# A nanobody against a BsuPI domain protein

The starting design is a nanobody that sets its three CDR loops and a framework arginine against a strand and neighbouring loops of its target, the intracellular proteinase inhibitor BsuPI domain-containing protein of Mariniphaga sediminis. Nothing here is assayed: all structures and binding effects are computed.

Target: MDEKTKKKQCCLFAFLDVWDSSFAPGCTIDVPVHIINDTCEKWNGFIELSVMFEGEKVNRQNISCELAGLGKEVYEEKMKLPSEKGKYELVAEITYNSESVKSIRDFKIK

Starting design: DVQLQASGGGSVQAGGSLRLSCVASQNIFPTSVVGWYRQVPGSQRERVALIVDGFTYYAGSVEGRFTISRDNAKNSIYLQMNNLKPEDSAVYYCRAVDDNDYWGQGTQVTVSS

Here is the predicted structure of the unmutated complex.
Amino acid sequence: MDEKTKKKQCCLFAFLDVWDSSFAPGCTIDVPVHIINDTCEKWNGFIELSVMFEGEKVNRQNISCELAGLGKEVYEEKMKLPSEKGKYELVAEITYNSESVKSIRDFKIK
Amino acid sequence: DVQLQASGGGSVQAGGSLRLSCVASQNIFPTSVVGWYRQVPGSQRERVALIVDGFTYYAGSVEGRFTISRDNAKNSIYLQMNNLKPEDSAVYYCRAVDDNDYWGQGTQVTVSS
């Protein structure tokens, strides 16, 4: 294994496993959130899961995370959607090394 | 066709209060995202207040001074503006969003020092 090419790669990845693009008003949806710790170190932190309307976080919840080095996990979340029809974004965000890592899904409430 | 009619603007001295009203021609507010926006000539329209899913959101510059509310029985939304400052001077627009995006015609607020 070539250790010198791997020494400086420290990555966390988040992924929203939500593929439907429209939902009923006020429904509760399942939101599987995948996270991969591609670093060699244990990570403690949280993921902010939010619904956005035109830049406003109109629903949010935090997921406390503890992930071993080179570990992966799926957090099974439930999220209640707004009652109003319109265009929204589902966002999972983590902050790592002062940088933001995001996964975003556009959706409509019909 | 739905029409939004904004009213209640006017001239006040700094520190004063105004209450803006917006009436819809059809009963759309209970199922809409509703809000108030403002625009100073030469600038983009800015969001001031919003109701989504029963929760209220405010621009930082107006938080604690302005209150958005909805009265579904009167087909109306309101913006109570207290402790007004000269920088609050603008044309204020009400908005409702569902499948469509509806805007009122605007009402002028002018705050003198």
């Amino acid at each position: 294994m070539d250790e010198k090419t791997k020494k400086k790669q420290c990555c966390l990845f988040a992924f929203l496993d939500v593929w439907d693009s429209s939902f009923a008003p006020g429904c509760t949806i399942d939101v599987p959130v995948h996270i991969i710790n591609d670093t060699c170190e244990k990570w403690n932190g949280f993921i902010e899961l939010s619904v956005m309307f035109e830049g406003e976080k109109v629903n949010r919840q935090n997921i406390s995370c503890e992930l071993a080095g080179l570990g992966k996990e799926v957090y099974e979340e439930k999220m209640k959607l707004p009652s109003e029809k319109g265009k929204y974004e589902l966002v999972a965000e983590i902050t790592y090394n002062s940088e933001s890592v995001k996964s975003i899904r556009d959706f409509k409430i019909k | 066709d739905v029409q939004l009619q904004a009213s209640g603007g006017g001239s006040v001295q700094a520190g004063g209060s105004l209450r803006l009203s917006c009436v819809a021609s059809q009963n759309i507010f209970p199922t809409s995202v509703v809000g108030w926006y403002r625009q100073v000539p030469g600038s983009q329209r800015e969001r001031v207040a919003l109701i989504v899913d029963g929760f209220t959101y405010y621009a930082g510059s107006v938080e604690g001074r302005f209150t958005i509310s909805r009265d579904n029985a009167k087909n109306s939304i309101y913006l109570q503006m207290n402790n007004l400052k000269p920088e609050d001077s603008a044309v204020y627009y009400c908005r409702a969003v569902d499948d469509n995006d509806y805007w009122g015609q605007g009402t002028q607020v002018t705050v003198s020092s």

Numbering is sequential along each chain, with no antibody scheme. Binder Val33, Leu50 and Val97 rest on target Phe53, and binder Val52 and Tyr57 on target Val58. Binder Arg47, Asp53, Arg95 and Asp99 form salt bridges with target Glu56, Lys80, Glu54 and Lys85, respectively.

Each step edits the incumbent, the best design so far, and only an improvement is carried forward. Edited residues are always the binder's, and those they touch are the target's.

## CDR2 and its neighbours along the target strand

Step 1 puts phenylalanine in place of Tyr57, which lies against target Glu56 and Val58 and hydrogen-bonds to the latter's backbone. With this edit, predicted affinity increases, and the variant becomes the incumbent. The ring now meets target Glu56 and Lys57, while binder Arg47 gains a salt bridge to target Glu54 and binder Val52 reaches target Phe53. Removing the hydroxyl may let the interface settle more favorably.

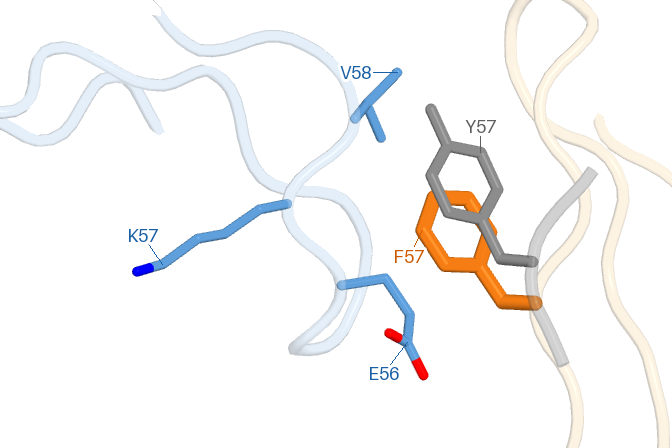
Phenylalanine in place of Tyr57 beside target Glu56, Lys57 and Val58, with the old side chain gray, the new orange and target residues blue. Only one of the repeated predictions is pictured each time, with dashes for its possible hydrogen bonds; the discussion ignores those that don't recur across predictions.

Step 2 tries phenylalanine in place of Thr31, arginine in place of Phe57 and methionine in place of Asp99. Thr31 and Asp99 hold target Lys85 by a backbone hydrogen bond and a salt bridge; Phe57 touches Glu56 and Lys57. The variant is predicted to be a much weaker binder. No reliable pose emerges, possibly because both links to Lys85 are disturbed along with the aromatic packing.

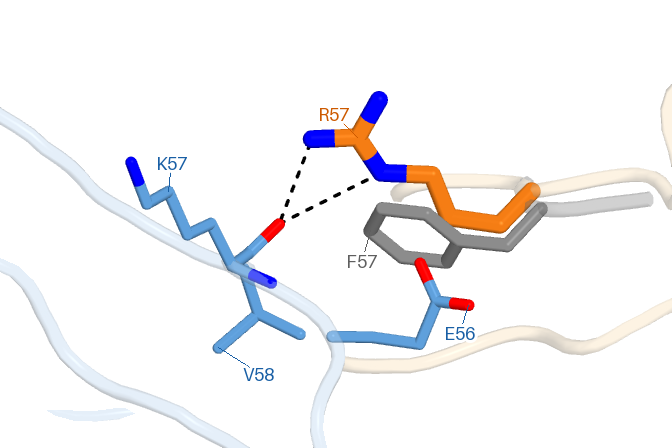
Arginine in place of Phe57, near target Glu56, Lys57 and Val58.

Step 3 introduces proline in place of Val33, leucine in place of Asp53 and leucine in place of Phe55. Val33 touches target Phe53 and Glu84, and Phe55 grazes Val58. Asp53 contacts Pro82 and hydrogen-bonds to Ser83 and Glu84, close to the latter's negative charge. These edits help modelled binding and are kept. Pro33 preserves the valine's contacts, both leucines pack against target Val58, and Leu53 retains the backbone bond to Glu84. Binder Asp98 gains a salt bridge to target Lys85. Relief of charge repulsion plausibly contributes, though no edit is isolated.

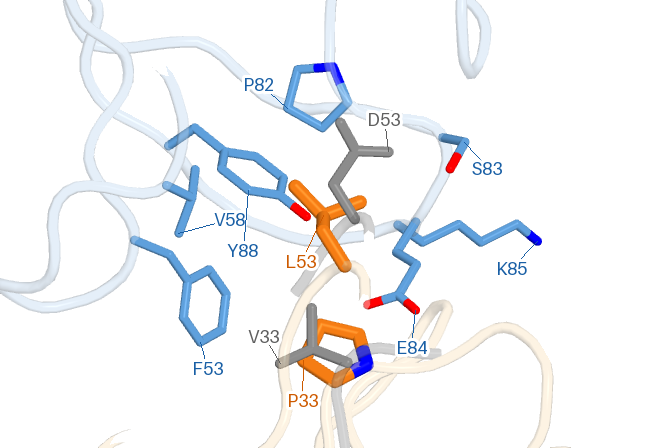
Leucine in place of Asp53 and proline in place of Val33, near target Phe53, Val58 and Glu84.

Step 4 places leucine at Pro33, phenylalanine at Leu53 and tyrosine at Phe57. The old residues touch, respectively, target Phe53 and Glu84; Val58 and Pro82 through Glu84; and Glu56 and Val58. Affinity will probably fall sharply. The complex cannot be placed with confidence, and three larger side chains may overcrowd it.

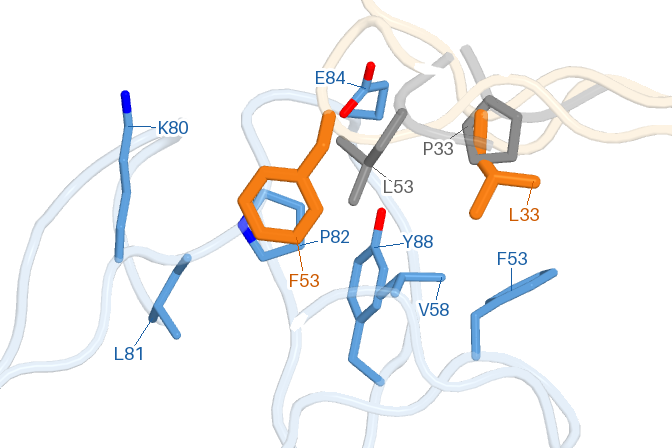
Phenylalanine in place of Leu53 and leucine in place of Pro33, near target Phe53, Val58 and Pro82.

Step 5 tests serine in place of Thr31, proline in place of Leu53 and leucine in place of Phe57. Thr31 now only brushes target Glu84 and Lys85, Leu53 bonds to Glu84 through its backbone, and Phe57 covers Glu56 and Val58. The variant is expected to bind far more weakly than the incumbent. Its pose is uncertain; proline lacks an amide hydrogen and restricts the loop, which could break the bond to Glu84.

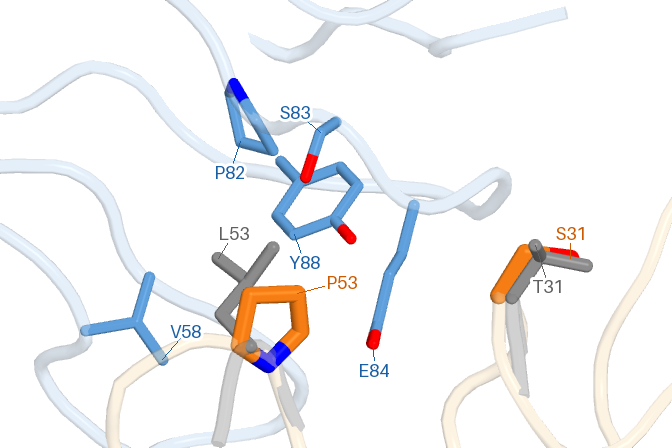
Proline in place of Leu53 and serine in place of Thr31, overlaid on the earlier pose near target Pro82, Ser83 and Glu84.

## Contacts with target Lys85 and Phe53

Step 6 makes one edit, asparagine in place of Asp98, which pairs with target Lys85. It severely hurts predicted binding, leaving no dependable pose. The residues are similar in size, so the lost charge is a likely cause, although one salt bridge hardly explains so large an effect.

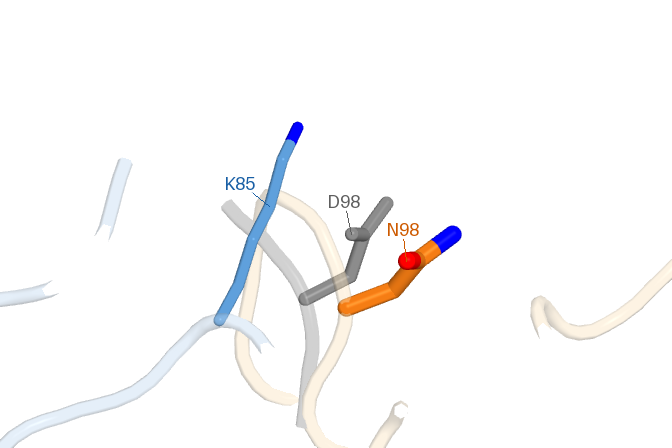
Asparagine in place of Asp98, overlaid on the earlier pose near target Lys85.

Step 7 combines glutamine in place of Leu50, methionine in place of Val52 and tyrosine in place of Asp98. Leu50 and Val52 rest on target Phe53, Val52 also meets Val58, and Asp98 pairs with Lys85. Computed affinity drops steeply. No pose is convincing, perhaps because the edits disturb a nonpolar patch while removing a helpful charge.

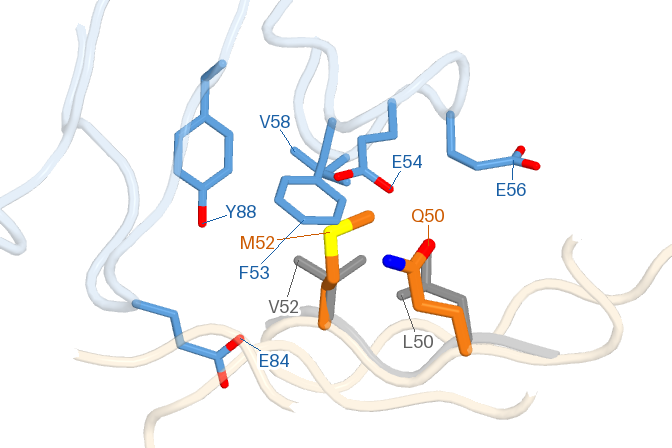
Methionine in place of Val52 and glutamine in place of Leu50, overlaid on the earlier pose near target Phe53 and Val58.

Step 8 uses alanine in place of Ser32, methionine in place of Leu50 and arginine in place of Phe57. Ser32 skims target Glu84, Leu50 touches Phe53, and Phe57 lies on Glu56 and Val58. The model makes this a much poorer binder, without a settled pose. As in step 2, arginine may substitute badly for the ring, but other edits again accompany it.

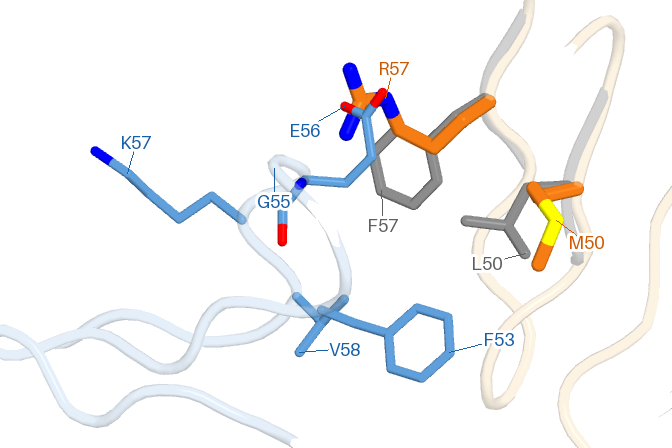
Arginine in place of Phe57 and methionine in place of Leu50, overlaid on the earlier pose near target Phe53, Glu56 and Val58.

## CDR1 and CDR2 around target Val58 and Glu84

Step 9 brings asparagine in place of Thr31, valine in place of Pro33 and asparagine in place of Leu53. Thr31 brushes target Glu84 and Lys85, Pro33 touches Phe53 and Glu84, and Leu53 spans Val58 and Pro82 through Glu84. Together the edits improve predicted binding and enter the incumbent. Asn31 stays peripheral and Val33 keeps the proline's contacts. Asn53 retains Pro82 and the backbone bond to Glu84, adding a hydrogen bond to the Val58 backbone. This neutral bridge may help offset two losses: binder Val52 leaves target Phe53, and binder Asp98 loses its salt bridge.

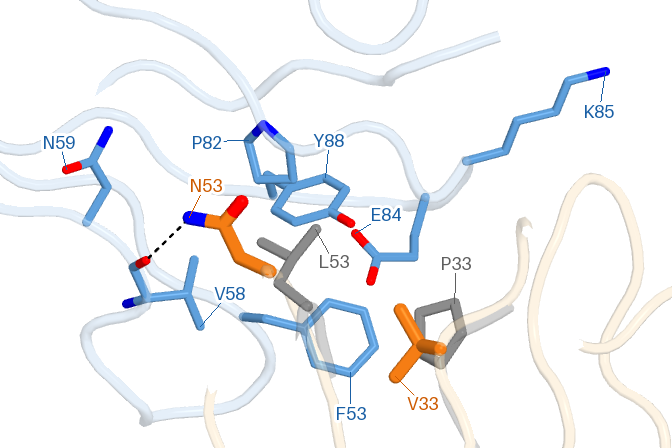
Asparagine in place of Leu53 and valine in place of Pro33, near target Phe53, Val58, Pro82 and Glu84.

Step 10 puts methionine in place of Asn31, isoleucine in place of Leu55 and glutamine in place of Asp99. Asn31 skirts target Ser83 through Lys85, Leu55 touches Val58, and Asp99 pairs with Lys85. Affinity is likely to decrease greatly. The nanobody docks differently, with Ile55 on target Ile36 and Lys72 and no consistent contact from Met31 or Gln99. Losing the salt bridge may help dislodge it.

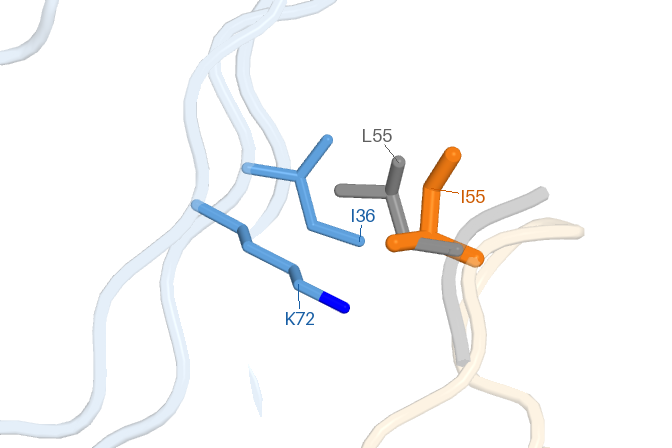
Isoleucine in place of Leu55 near target Ile36 and Lys72, with the old binder overlaid on the new pose.

Step 11 tries isoleucine in place of Val52, aspartate in place of Asn53 and lysine in place of Phe57. All three old residues contact target Val58; Asn53 also meets Pro82 and Glu84, and Phe57 meets Glu56. The variant is a weaker binder in the model. Ile52 additionally reaches target Phe53 and Tyr88, and Lys57 bonds to the backbone of the target's own Lys57. However, binder positions 55 and 57 leave Val58, while Asp53 lacks the hydrogen bond to it and sits near acidic Glu84. These costs probably outweigh the gains.

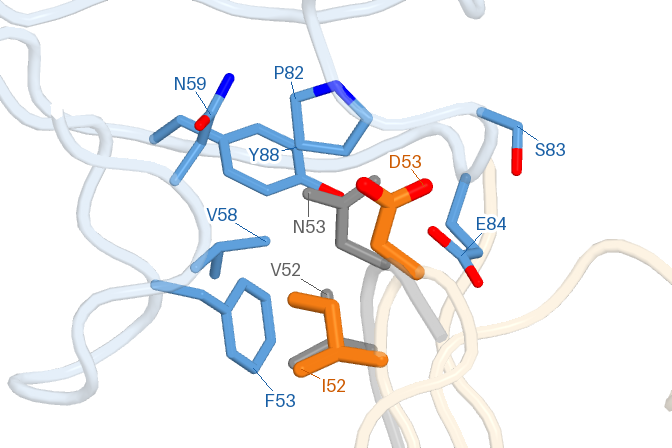
Aspartate in place of Asn53 and isoleucine in place of Val52, near target Phe53, Val58, Glu84 and Tyr88.

Step 12 introduces tyrosine in place of Leu50, proline in place of Val52 and glutamate in place of Asp98. The old residues touch target Phe53, Val58 and, faintly, Lys85 and Gly86, respectively. The edits badly hurt computed binding. No trustworthy pose remains; a bulky ring and a constrained backbone may distort CDR2.

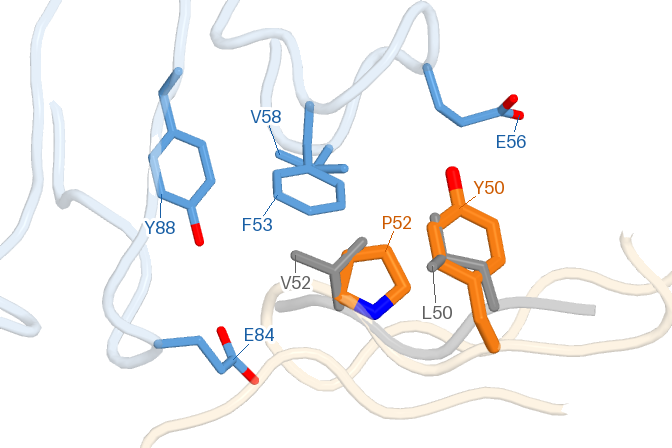
Proline in place of Val52 and tyrosine in place of Leu50, near target Phe53, Glu56 and Val58.

Step 13 tests glycine in place of Val33, asparagine in place of Leu55 and lysine in place of Arg95. Val33 packs against target Phe53 and Glu84, Leu55 against Val58, and Arg95 pairs with Glu54. Expected affinity falls markedly. Lys95 keeps the salt bridge, and binder Asn55 and Tyr37 hydrogen-bond to target Val58 and Glu54, respectively. Gly33, however, only grazes Glu84, and binder Arg47 stops packing on target Glu56. Although binder Val52 reaches target Phe53 and Glu84, the new contacts apparently cannot replace the lost packing.

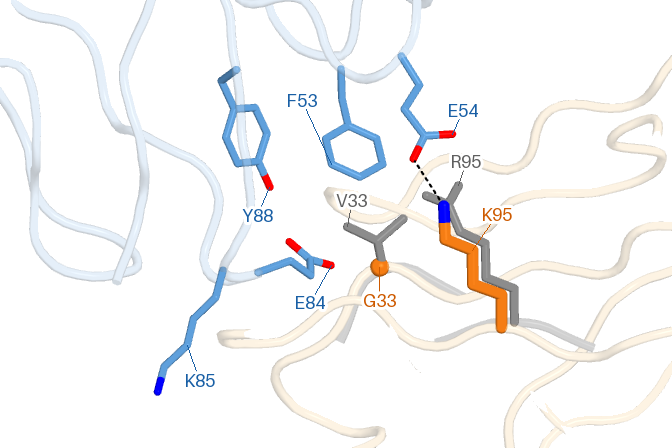
Glycine in place of Val33 and lysine in place of Arg95, near target Phe53, Glu54 and Glu84.

## CDR3, CDR2 and the charged rim

Step 14 combines aspartate in place of Asn53, asparagine in place of Asp98 and proline in place of Asp99. Asn53 links target Val58 and Glu84, Asp98 brushes Lys85 and Gly86, and Asp99 pairs with Lys85. The variant is predicted to bind far less well, with no clear pose. Adding an acid near Glu84 while removing two near Lys85 probably spoils the charge match.

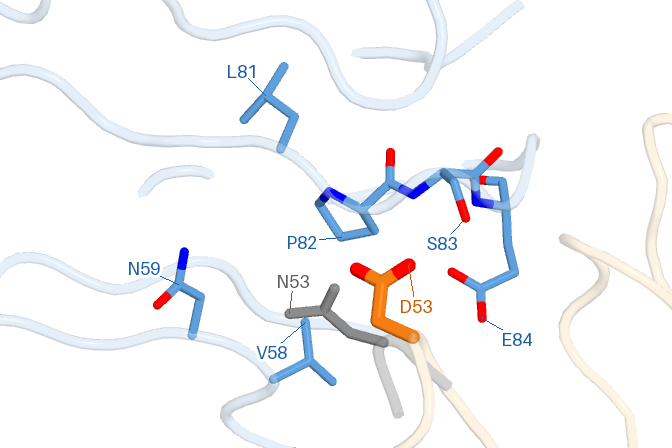
Aspartate in place of Asn53, overlaid on the earlier pose near target Val58, Pro82 and Glu84.

Step 15 uses alanine in place of Val97, isoleucine in place of Asp98 and tyrosine in place of Asp99. All lie near target Lys85, though only Asp99 engages it firmly. The edits greatly impair modelled binding. The pose is unresolved, plausibly because Lys85 loses both nearby acids.

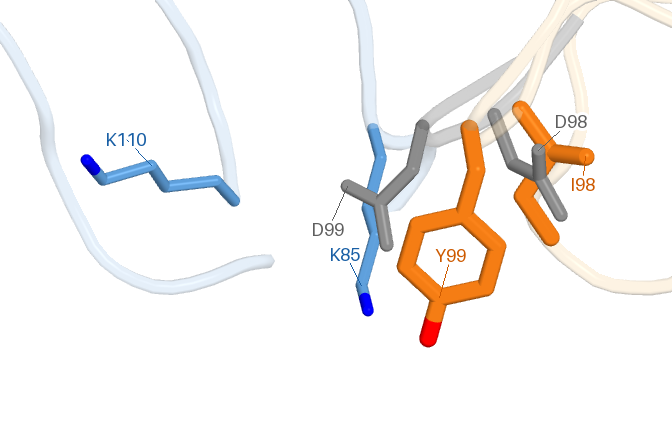
Tyrosine in place of Asp99 and isoleucine in place of Asp98, overlaid on the earlier pose near target Lys85 and Lys110.

Step 16 puts glutamate in place of Leu50, isoleucine in place of Leu55 and leucine in place of Phe57. The old residues cover target Phe53, Val58, and Glu56 with Val58, respectively. Affinity will probably decline sharply. The model finds no credible pose; glutamate may be repelled by target Glu54 and Glu56 while the other edits loosen packing.

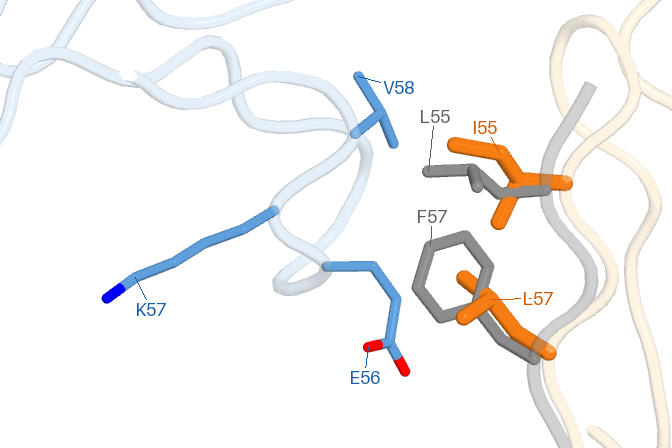
Leucine in place of Phe57 and isoleucine in place of Leu55, overlaid on the earlier pose near target Glu56, Lys57 and Val58.

Step 17 tries lysine in place of Leu50, which rests on target Phe53. The variant is predicted to be a weaker binder. Lys50 forms a salt bridge with target Glu54, but binder Arg47 loses both its bonds to Glu54 and its packing on Glu56. Lysine seems to displace an existing partner while giving up leucine's nonpolar contact. New contacts from binder Asn31 to target Lys85 and binder Val52 to target Phe53 evidently do not compensate.

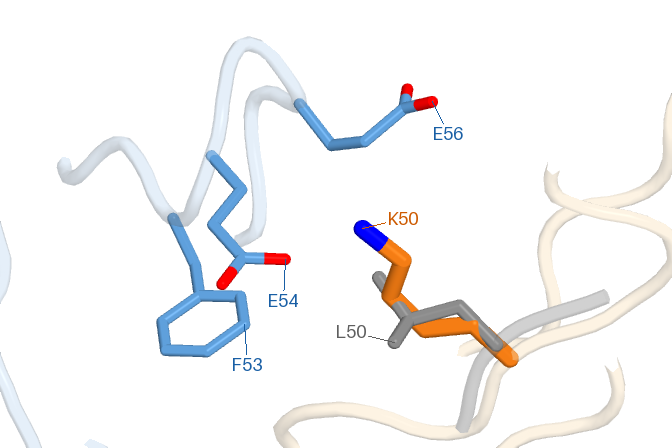
Lysine in place of Leu50, near target Phe53, Glu54 and Glu56.

## The interface as a whole

The best design, from step 9, has a confidently modelled interface and is predicted to bind far better than the start. It carries four changes, Asn31, Asn53, Leu55 and Phe57, with position 33 returned to valine.

Final design: DVQLQASGGGSVQAGGSLRLSCVASQNIFPNSVVGWYRQVPGSQRERVALIVNGLTFYAGSVEGRFTISRDNAKNSIYLQMNNLKPEDSAVYYCRAVDDNDYWGQGTQVTVSS

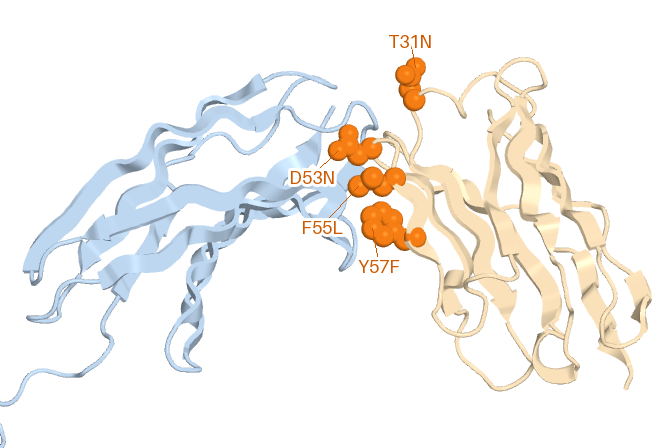
The final complex, with the target pale blue, the binder pale orange and side chains differing from the start as orange spheres.

The predictions favor a nonpolar centre: binder Val33 (or proline) and Leu50 on target Phe53, with binder Val52, Leu55 and Phe57 around target Val58. At binder position 53 they favor a modest, uncharged side chain and an intact backbone bond to target Glu84; asparagine also bonds to Val58. At the rim, they favor binder Arg47 and Arg95 facing target Glu54, Arg47 also reaching Glu56, and binder Asp98 and Asp99 near target Lys85.

They disfavor an acid beside target Glu84, removal of the CDR3 acids, charge at binder positions 50 or 57, proline at 52 or 53, and glycine at 33. Only the edits in steps 1, 6 and 17 are tested alone, so the other preferences are inferred from combinations.